# Side-chain replacements in a nanobody against a bacterial redoxin domain protein

The target is a bacterial redoxin domain protein.

Target sequence: MPIALLPACNRGAHPAQTGKAAPDFTVSDGTTSIHLANYRGKVVLLNFWASWCAPCLEELPSLLQLHHQMPSVVILGVSIDDDPVAYSSFLVQHHVDFITVRNADESAPKLYHTDMWPETYVIDRKGIIRSKFVGPQDWTSAEMQSFLKSL

Starting nanobody, numbered sequentially along the chain: QVQLVESGGGLAKPGGSLRLSCVATGTIHEIPLMGWYRQAPGKDRELVAEINSEGMIFYADSVKGRFTISRDDAKNAVYLQMSDLKSEDTAVYYCNIDENLDPEDDDDLEDYWGQGTRVTVSS

Backbone model:
Amino acid sequence: MPIALLPACNRGAHPAQTGKAAPDFTVSDGTTSIHLANYRGKVVLLNFWASWCAPCLEELPSLLQLHHQMPSVVILGVSIDDDPVAYSSFLVQHHVDFITVRNADESAPKLYHTDMWPETYVIDRKGIIRSKFVGPQDWTSAEMQSFLKSL
Amino acid sequence: QVQLVESGGGLAKPGGSLRLSCVATGTIHEIPLMGWYRQAPGKDRELVAEINSEGMIFYADSVKGRFTISRDDAKNAVYLQMSDLKSEDTAVYYCNIDENLDPEDDDDLEDYWGQGTRVTVSS
């Protein structure tokens, strides 16, 4: 007799799904402001992260390399750090030079239903979500770069 | 100038099928991207499927396994075969064509849209 399929965890519908318009938002930490809709016309990597997040640190070198090597792609970081000093120190220590904002009230992660860090949404030039990545990625792999260039 | 003519919309029952067609006419150069979007009343327009000139295909999660996109470059046409239709598929469907992407100018966003063809899925 074949074994019945085990029940799978059913992920509920999320407002930020592939094929749909990326939910718009504006967040500011007093130093940096991000209004997502202002980036229409560009391919956007919307990266949810935190300075205390070890997997976020794991992917950071390739994310920075992508930022420097593929300027047609805009990286927008949204951090959930509660501690502004930890956040600022991390940016200096690791030479983070892509656009990032501290979103301590987590309004953007809540809008996107983000529960894991890092999570990255790939948003095309028309503002459409093309992919969602949960966990650290190699942003410089040939497959990833070919995908981003196709957008 | 390029004009897009969609056809194939109409009424369907749940579980039914429809085939949408879109033909581009006018002065036409290479067409790198062809696709279908849809918009239900009161909702944002969403991408349904897209196919590039190399045959790479994207499907939205909501239609994977039920819809098939194809293109015919000799006719400058793109098709959407819709199967196992659901009430959630009710929308106006729009053909979209991007004309020749310029790799040296990131601000050169030239695309064309059809007037739309209505698909209604109801019991």

All structures and changes in binding described here were computed, not measured.

## The Arg130 and Lys126 sites

The first mutant, F58Y, was a much poorer predicted binder than the parent sequence, here the starting nanobody. Phe58, in CDR2, had rested against the target's Thr18, Gly19 and Arg130. The added hydroxyl may have been hard to accommodate there, although no reliable model of the complex emerged to show this.

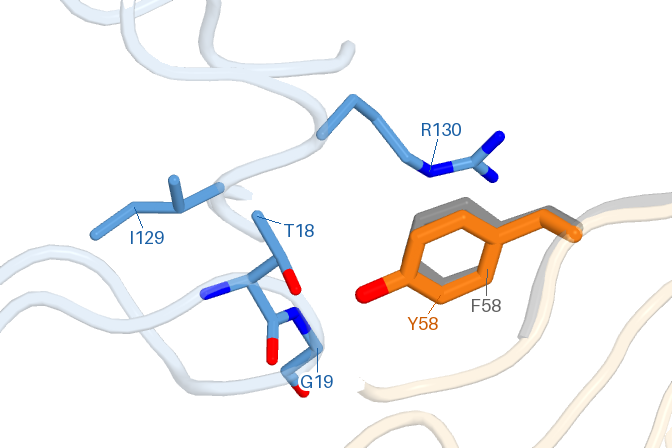
F58Y overlaid on the parent's pose near target Thr18, Gly19 and Arg130, with the old side chain gray, the new one orange and target residues blue. In every panel, a dashed line is a polar contact in that particular model; the text goes by what most predictions agree on, which may be fewer bonds.

D98K, in CDR3, also gave a far poorer predicted binder. Asp98 had formed a salt bridge with the target's Lys126. The new contacts were uncertain, but reversing the charge probably turned attraction into repulsion.

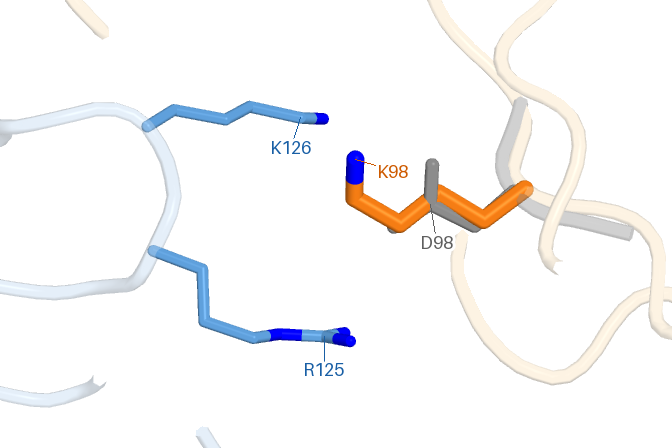
D98K overlaid on the parent's pose beside target Arg125 and Lys126.

With F58L/L101K/L109F, the nanobody became a much poorer predicted binder. Leucine removed the ring that lay against the target's Arg130, while the two CDR3 leucines had made no consistent contact. The binding arrangement was unresolved, and no single replacement could be blamed.

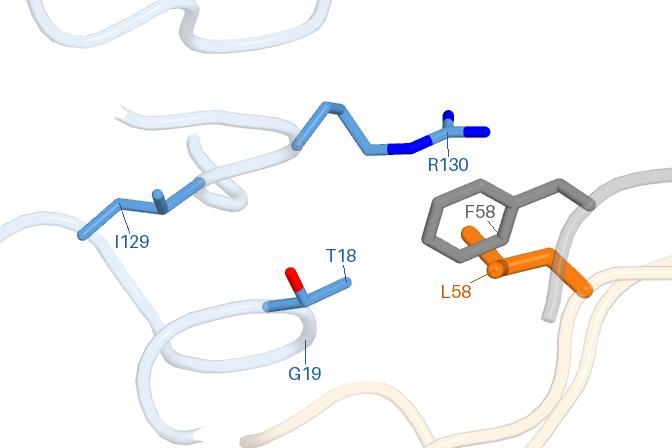
F58L near target Thr18, Gly19 and Arg130.

E50Q/N96D/D98Y was a far poorer predicted binder too. In the parent, CDR2's Glu50 paired with the target's Arg130, while CDR3's Asn96 hydrogen-bonded to target Lys126 alongside Asp98. Two salt-bridging charges were removed, and the new aspartate apparently could not compensate.

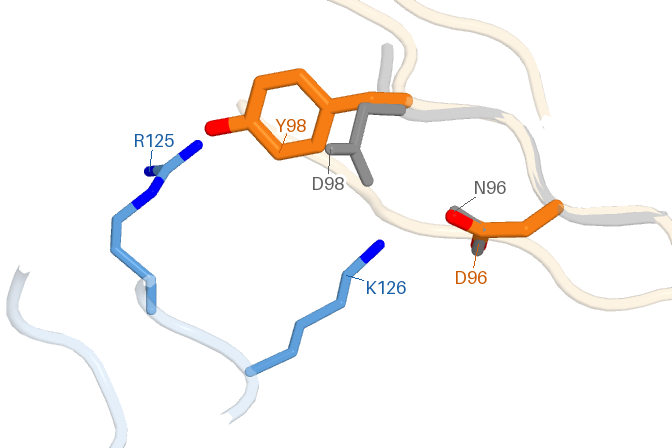
N96D and D98Y overlaid on the parent's pose beside target Arg125 and Lys126.

F58H/L101W/D106N produced a much poorer predicted binder. Histidine offered a smaller, more polar ring to the target's Thr18, Gly19 and Arg130, whereas Leu101 and Asp106 in CDR3 had lacked stable partners. Without a dependable model, their effects could not be separated.

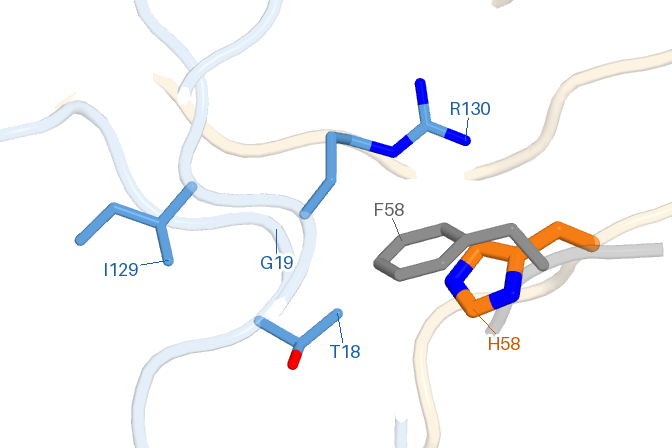
F58H near target Thr18, Gly19 and Arg130.

F58M alone was a poorer predicted binder, by a smaller margin than the preceding mutants. Its placement was uncertain, but flexible, hydrophobic methionine may have only partly reproduced the ring's flat contact with the target.

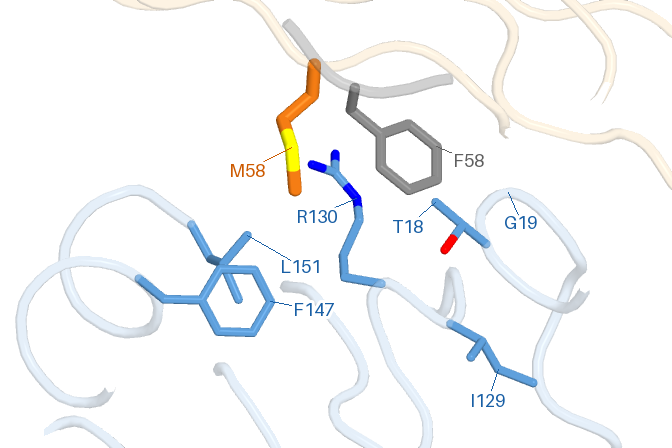
F58M with target Thr18, Gly19, Arg130 and Phe147.

The mutant E50T came out as a far poorer predicted binder. Short, neutral threonine could not replace Glu50's salt bridge to the target's Arg130, a likely reason why no convincing complex was found.

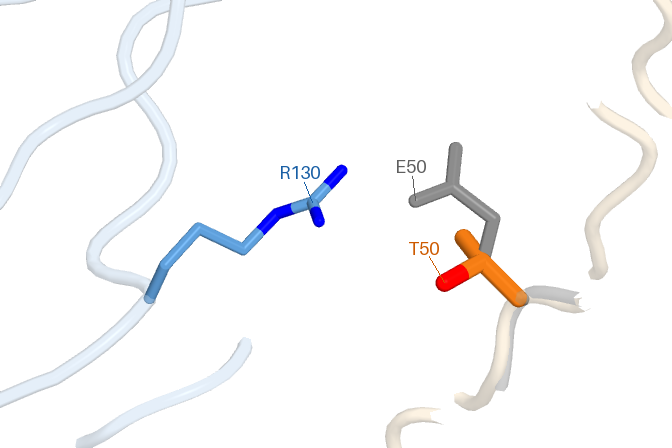
E50T overlaid on the parent's pose beside target Arg130.

## CDR3 and the charged residues of CDR2

D106L made the nanobody a much poorer predicted binder. Asp106 had no persistent target contact, and the mutant could not be placed reliably, so contacts did not explain the loss. Leucine may have altered how CDR3 folded.

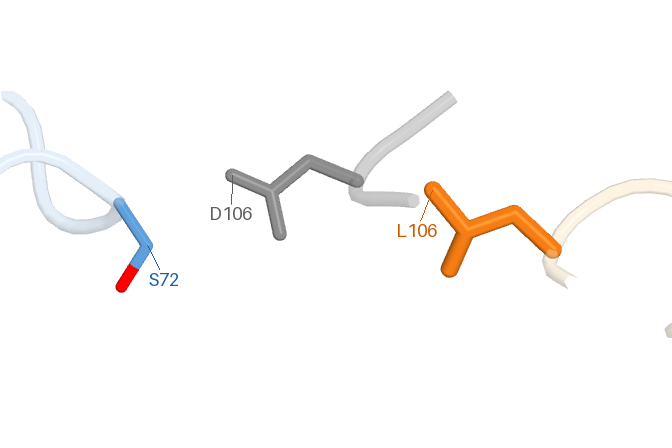
D106L overlaid on the parent's pose near target Ser72.

E50D yielded a better predicted binder and became the parent sequence. Aspartate, one methylene shorter than glutamate, kept the salt bridge to the target's Arg130, and the nanobody's Asp98 gained another with target Arg125. The shorter side chain perhaps let the two proteins settle into a more favorable fit.

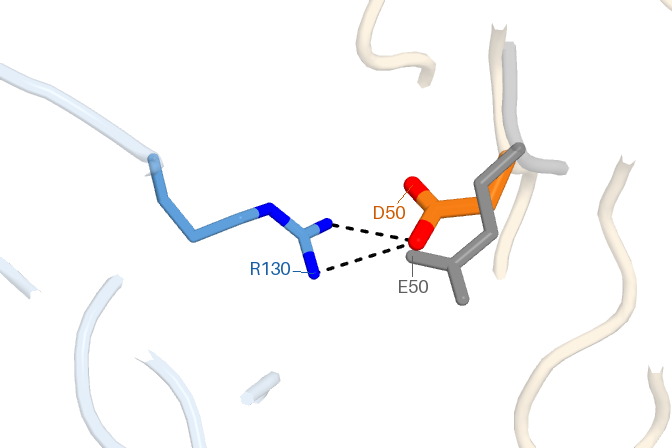
E50D beside target Arg130.

Against this new parent, D50Q/Y59W/D98E was a far poorer predicted binder. It neutralized the partner of target Arg130, enlarged a CDR2 residue that had only grazed target Thr18, and lengthened the acid serving target Arg125 and Lys126. The new contacts were unresolved; the lost charge was a plausible cause, though not an isolated one.

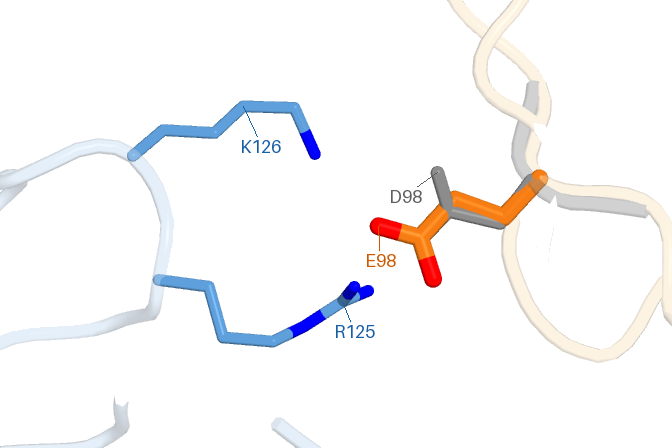
D98E overlaid on the parent's pose beside target Arg125 and Lys126.

L33F/F58L/N96T likewise proved a much poorer predicted binder. Leu33, in CDR1, had merely brushed the target's Ser150, and Asn96 now only skimmed target Lys126. Losing the more substantial packing of Phe58 may have mattered most, although the other replacements could have contributed.

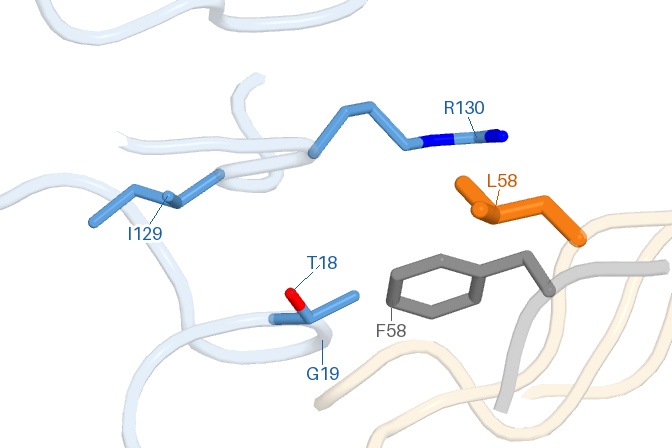
F58L in this mutant, near target Thr18, Gly19 and Arg130.

D50Y resulted in a far poorer predicted binder, with no trustworthy binding arrangement. A bulky, neutral ring replaced the carboxylate paired with the target's Arg130. Together with the threonine and glutamine mutants, this suggested that the site needed a negative charge.

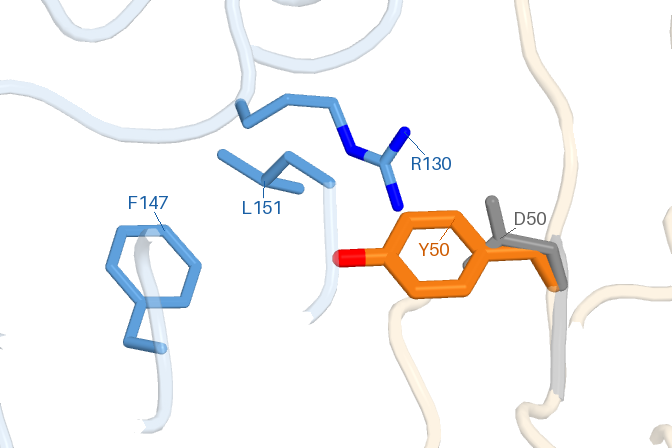
D50Y overlaid on the parent's pose near target Arg130, Phe147 and Leu151.

## The Arg130 strand and the Ser150 helix

F58W/D106P/D111S was a better predicted binder, and all three replacements passed into the parent sequence. Trp58 lay against the target's Thr18 and Arg130 and hydrogen-bonded to the Arg130 backbone, which phenylalanine, lacking the indole NH, could not do. In CDR3, Pro106 lightly touched target Arg125, while Ser111 gave up Asp111's salt bridge to target Lys126.

Elsewhere, the nanobody's Asp107 took over from Asp98 in pairing with target Arg125. Framework residues Glu46 and Asp61 lost, respectively, a salt bridge to target Lys20 and a hydrogen bond to target Thr18. The tryptophan bond or a reshaped CDR3 might have outweighed these losses, but no replacement was tested alone.

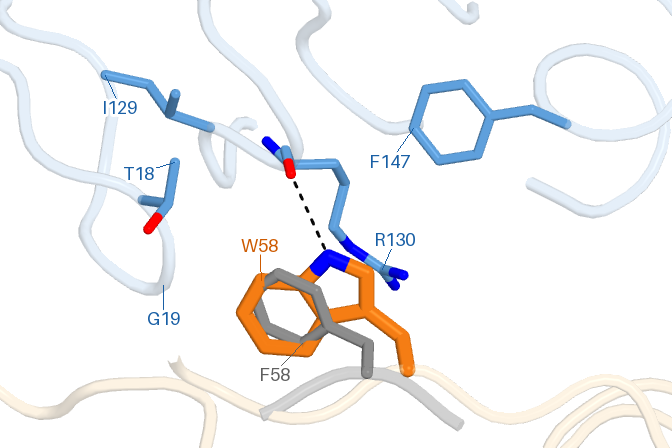
F58W with target Thr18, Gly19, Arg130 and Phe147.

Next came N52S/W58Y/D98Y, a much poorer predicted binder. Asn52, in CDR2, had been only in marginal contact with the target's Ser150. The other replacements removed the indole that bonded to target Arg130 and the charge that paired with target Lys126. Either loss could have counted, and the complex was too uncertain to tell.

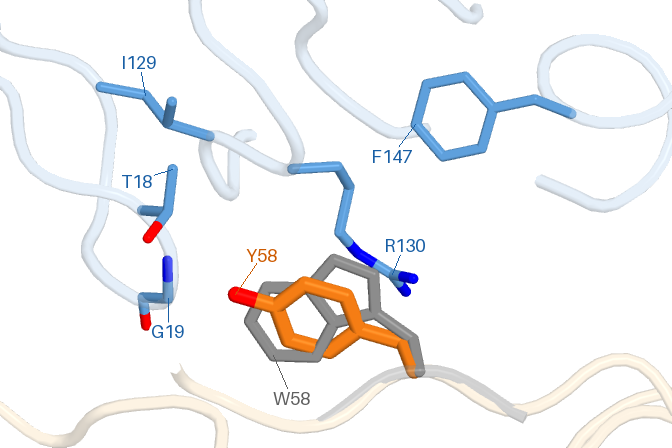
W58Y overlaid on the parent's pose near target Thr18, Gly19 and Arg130.

E30G/N100L/D102N was about as good a predicted binder as the parent sequence, which was retained. Neither position 30 in CDR1 nor positions 100 and 102 in CDR3 held a lasting target contact before or after. The nanobody's Glu46 packed against target Lys20 and Asp61 gained a backbone hydrogen bond with target Thr18, but Asp107 lost salt bridges to target Lys42 and Arg125, changes that may have canceled out.

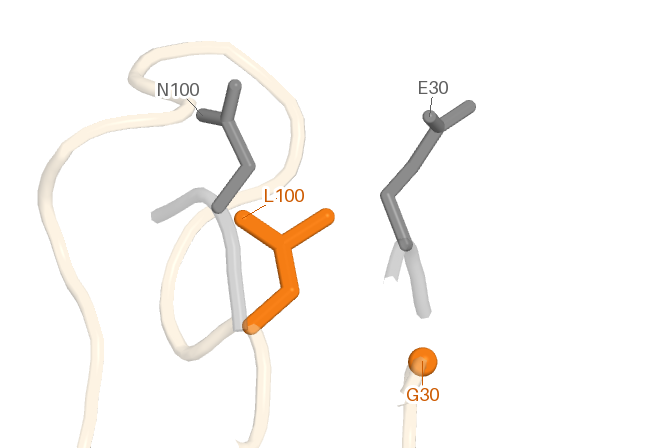
E30G and N100L, with no target residue close enough to be drawn.

E30G/M56A/N100L gave a better predicted binder and was carried forward. Gly30 and Leu100 again found no regular partners. In CDR2, Met56 had packed against the target's helical Ser150; alanine scarcely reached it, and nearby Asn52 now hydrogen-bonded to the Ser150 backbone. The nanobody's Asp61 gained packing and a backbone hydrogen bond with target Thr18, while Asp107 lost only its bridge to target Lys42. Comparison with the previous mutant suggested that alanine let CDR2 approach the helix, although the two also differed at position 102.

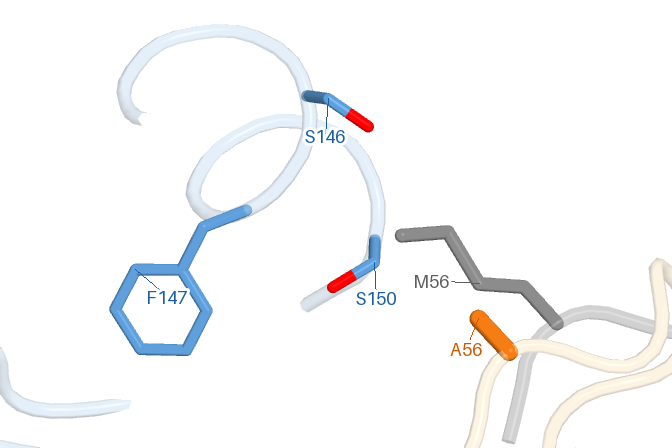
M56A near target Ser146, Phe147 and Ser150.

## The whole interface

The best design, E30G/E50D/M56A/F58W/N100L/D106P/D111S, was a far better predicted binder than the starting nanobody, and its interface was modelled with confidence.

Final sequence: QVQLVESGGGLAKPGGSLRLSCVATGTIHGIPLMGWYRQAPGKDRELVADINSEGAIWYADSVKGRFTISRDDAKNAVYLQMSDLKSEDTAVYYCNIDELLDPEDPDDLESYWGQGTRVTVSS

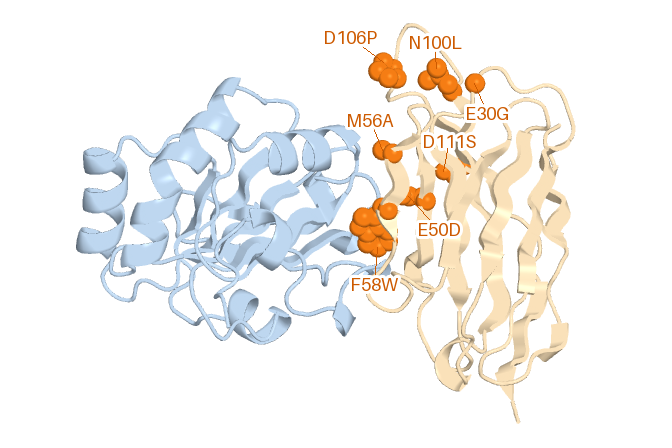
The final complex, with the target pale blue, the nanobody pale orange and side chains that differ from the start as orange spheres.

The predictions favored acidic partners for this target's basic residues: Asp50, in preference to glutamate, for Arg130; Asp98, supported by an Asn96 hydrogen bond, for Lys126; and Asp107 for Arg125. Not every salt bridge was needed, since the design advanced without those from the nanobody's Glu46 and Asp111.

Around the target's Thr18, Gly19 and Arg130, the favored design placed a large aromatic side chain, Trp58, which could also donate a hydrogen bond to the backbone. Framework Leu47, never varied, packed against target Gly19, Ile128 and Arg130 and made a backbone hydrogen bond with Gly19, while Asp61 met target Pro15 and Thr18. Beside target Ser150, the favored combination was small Ala56 with hydrogen-bonding Asn52.

The predictions argued against neutral residues at nanobody position 50, a positive charge at 98, tyrosine or methionine at 58, and leucine at 106. Leucine or histidine at 58 and tyrosine at 98 also looked unfavorable, although these appeared only alongside other replacements.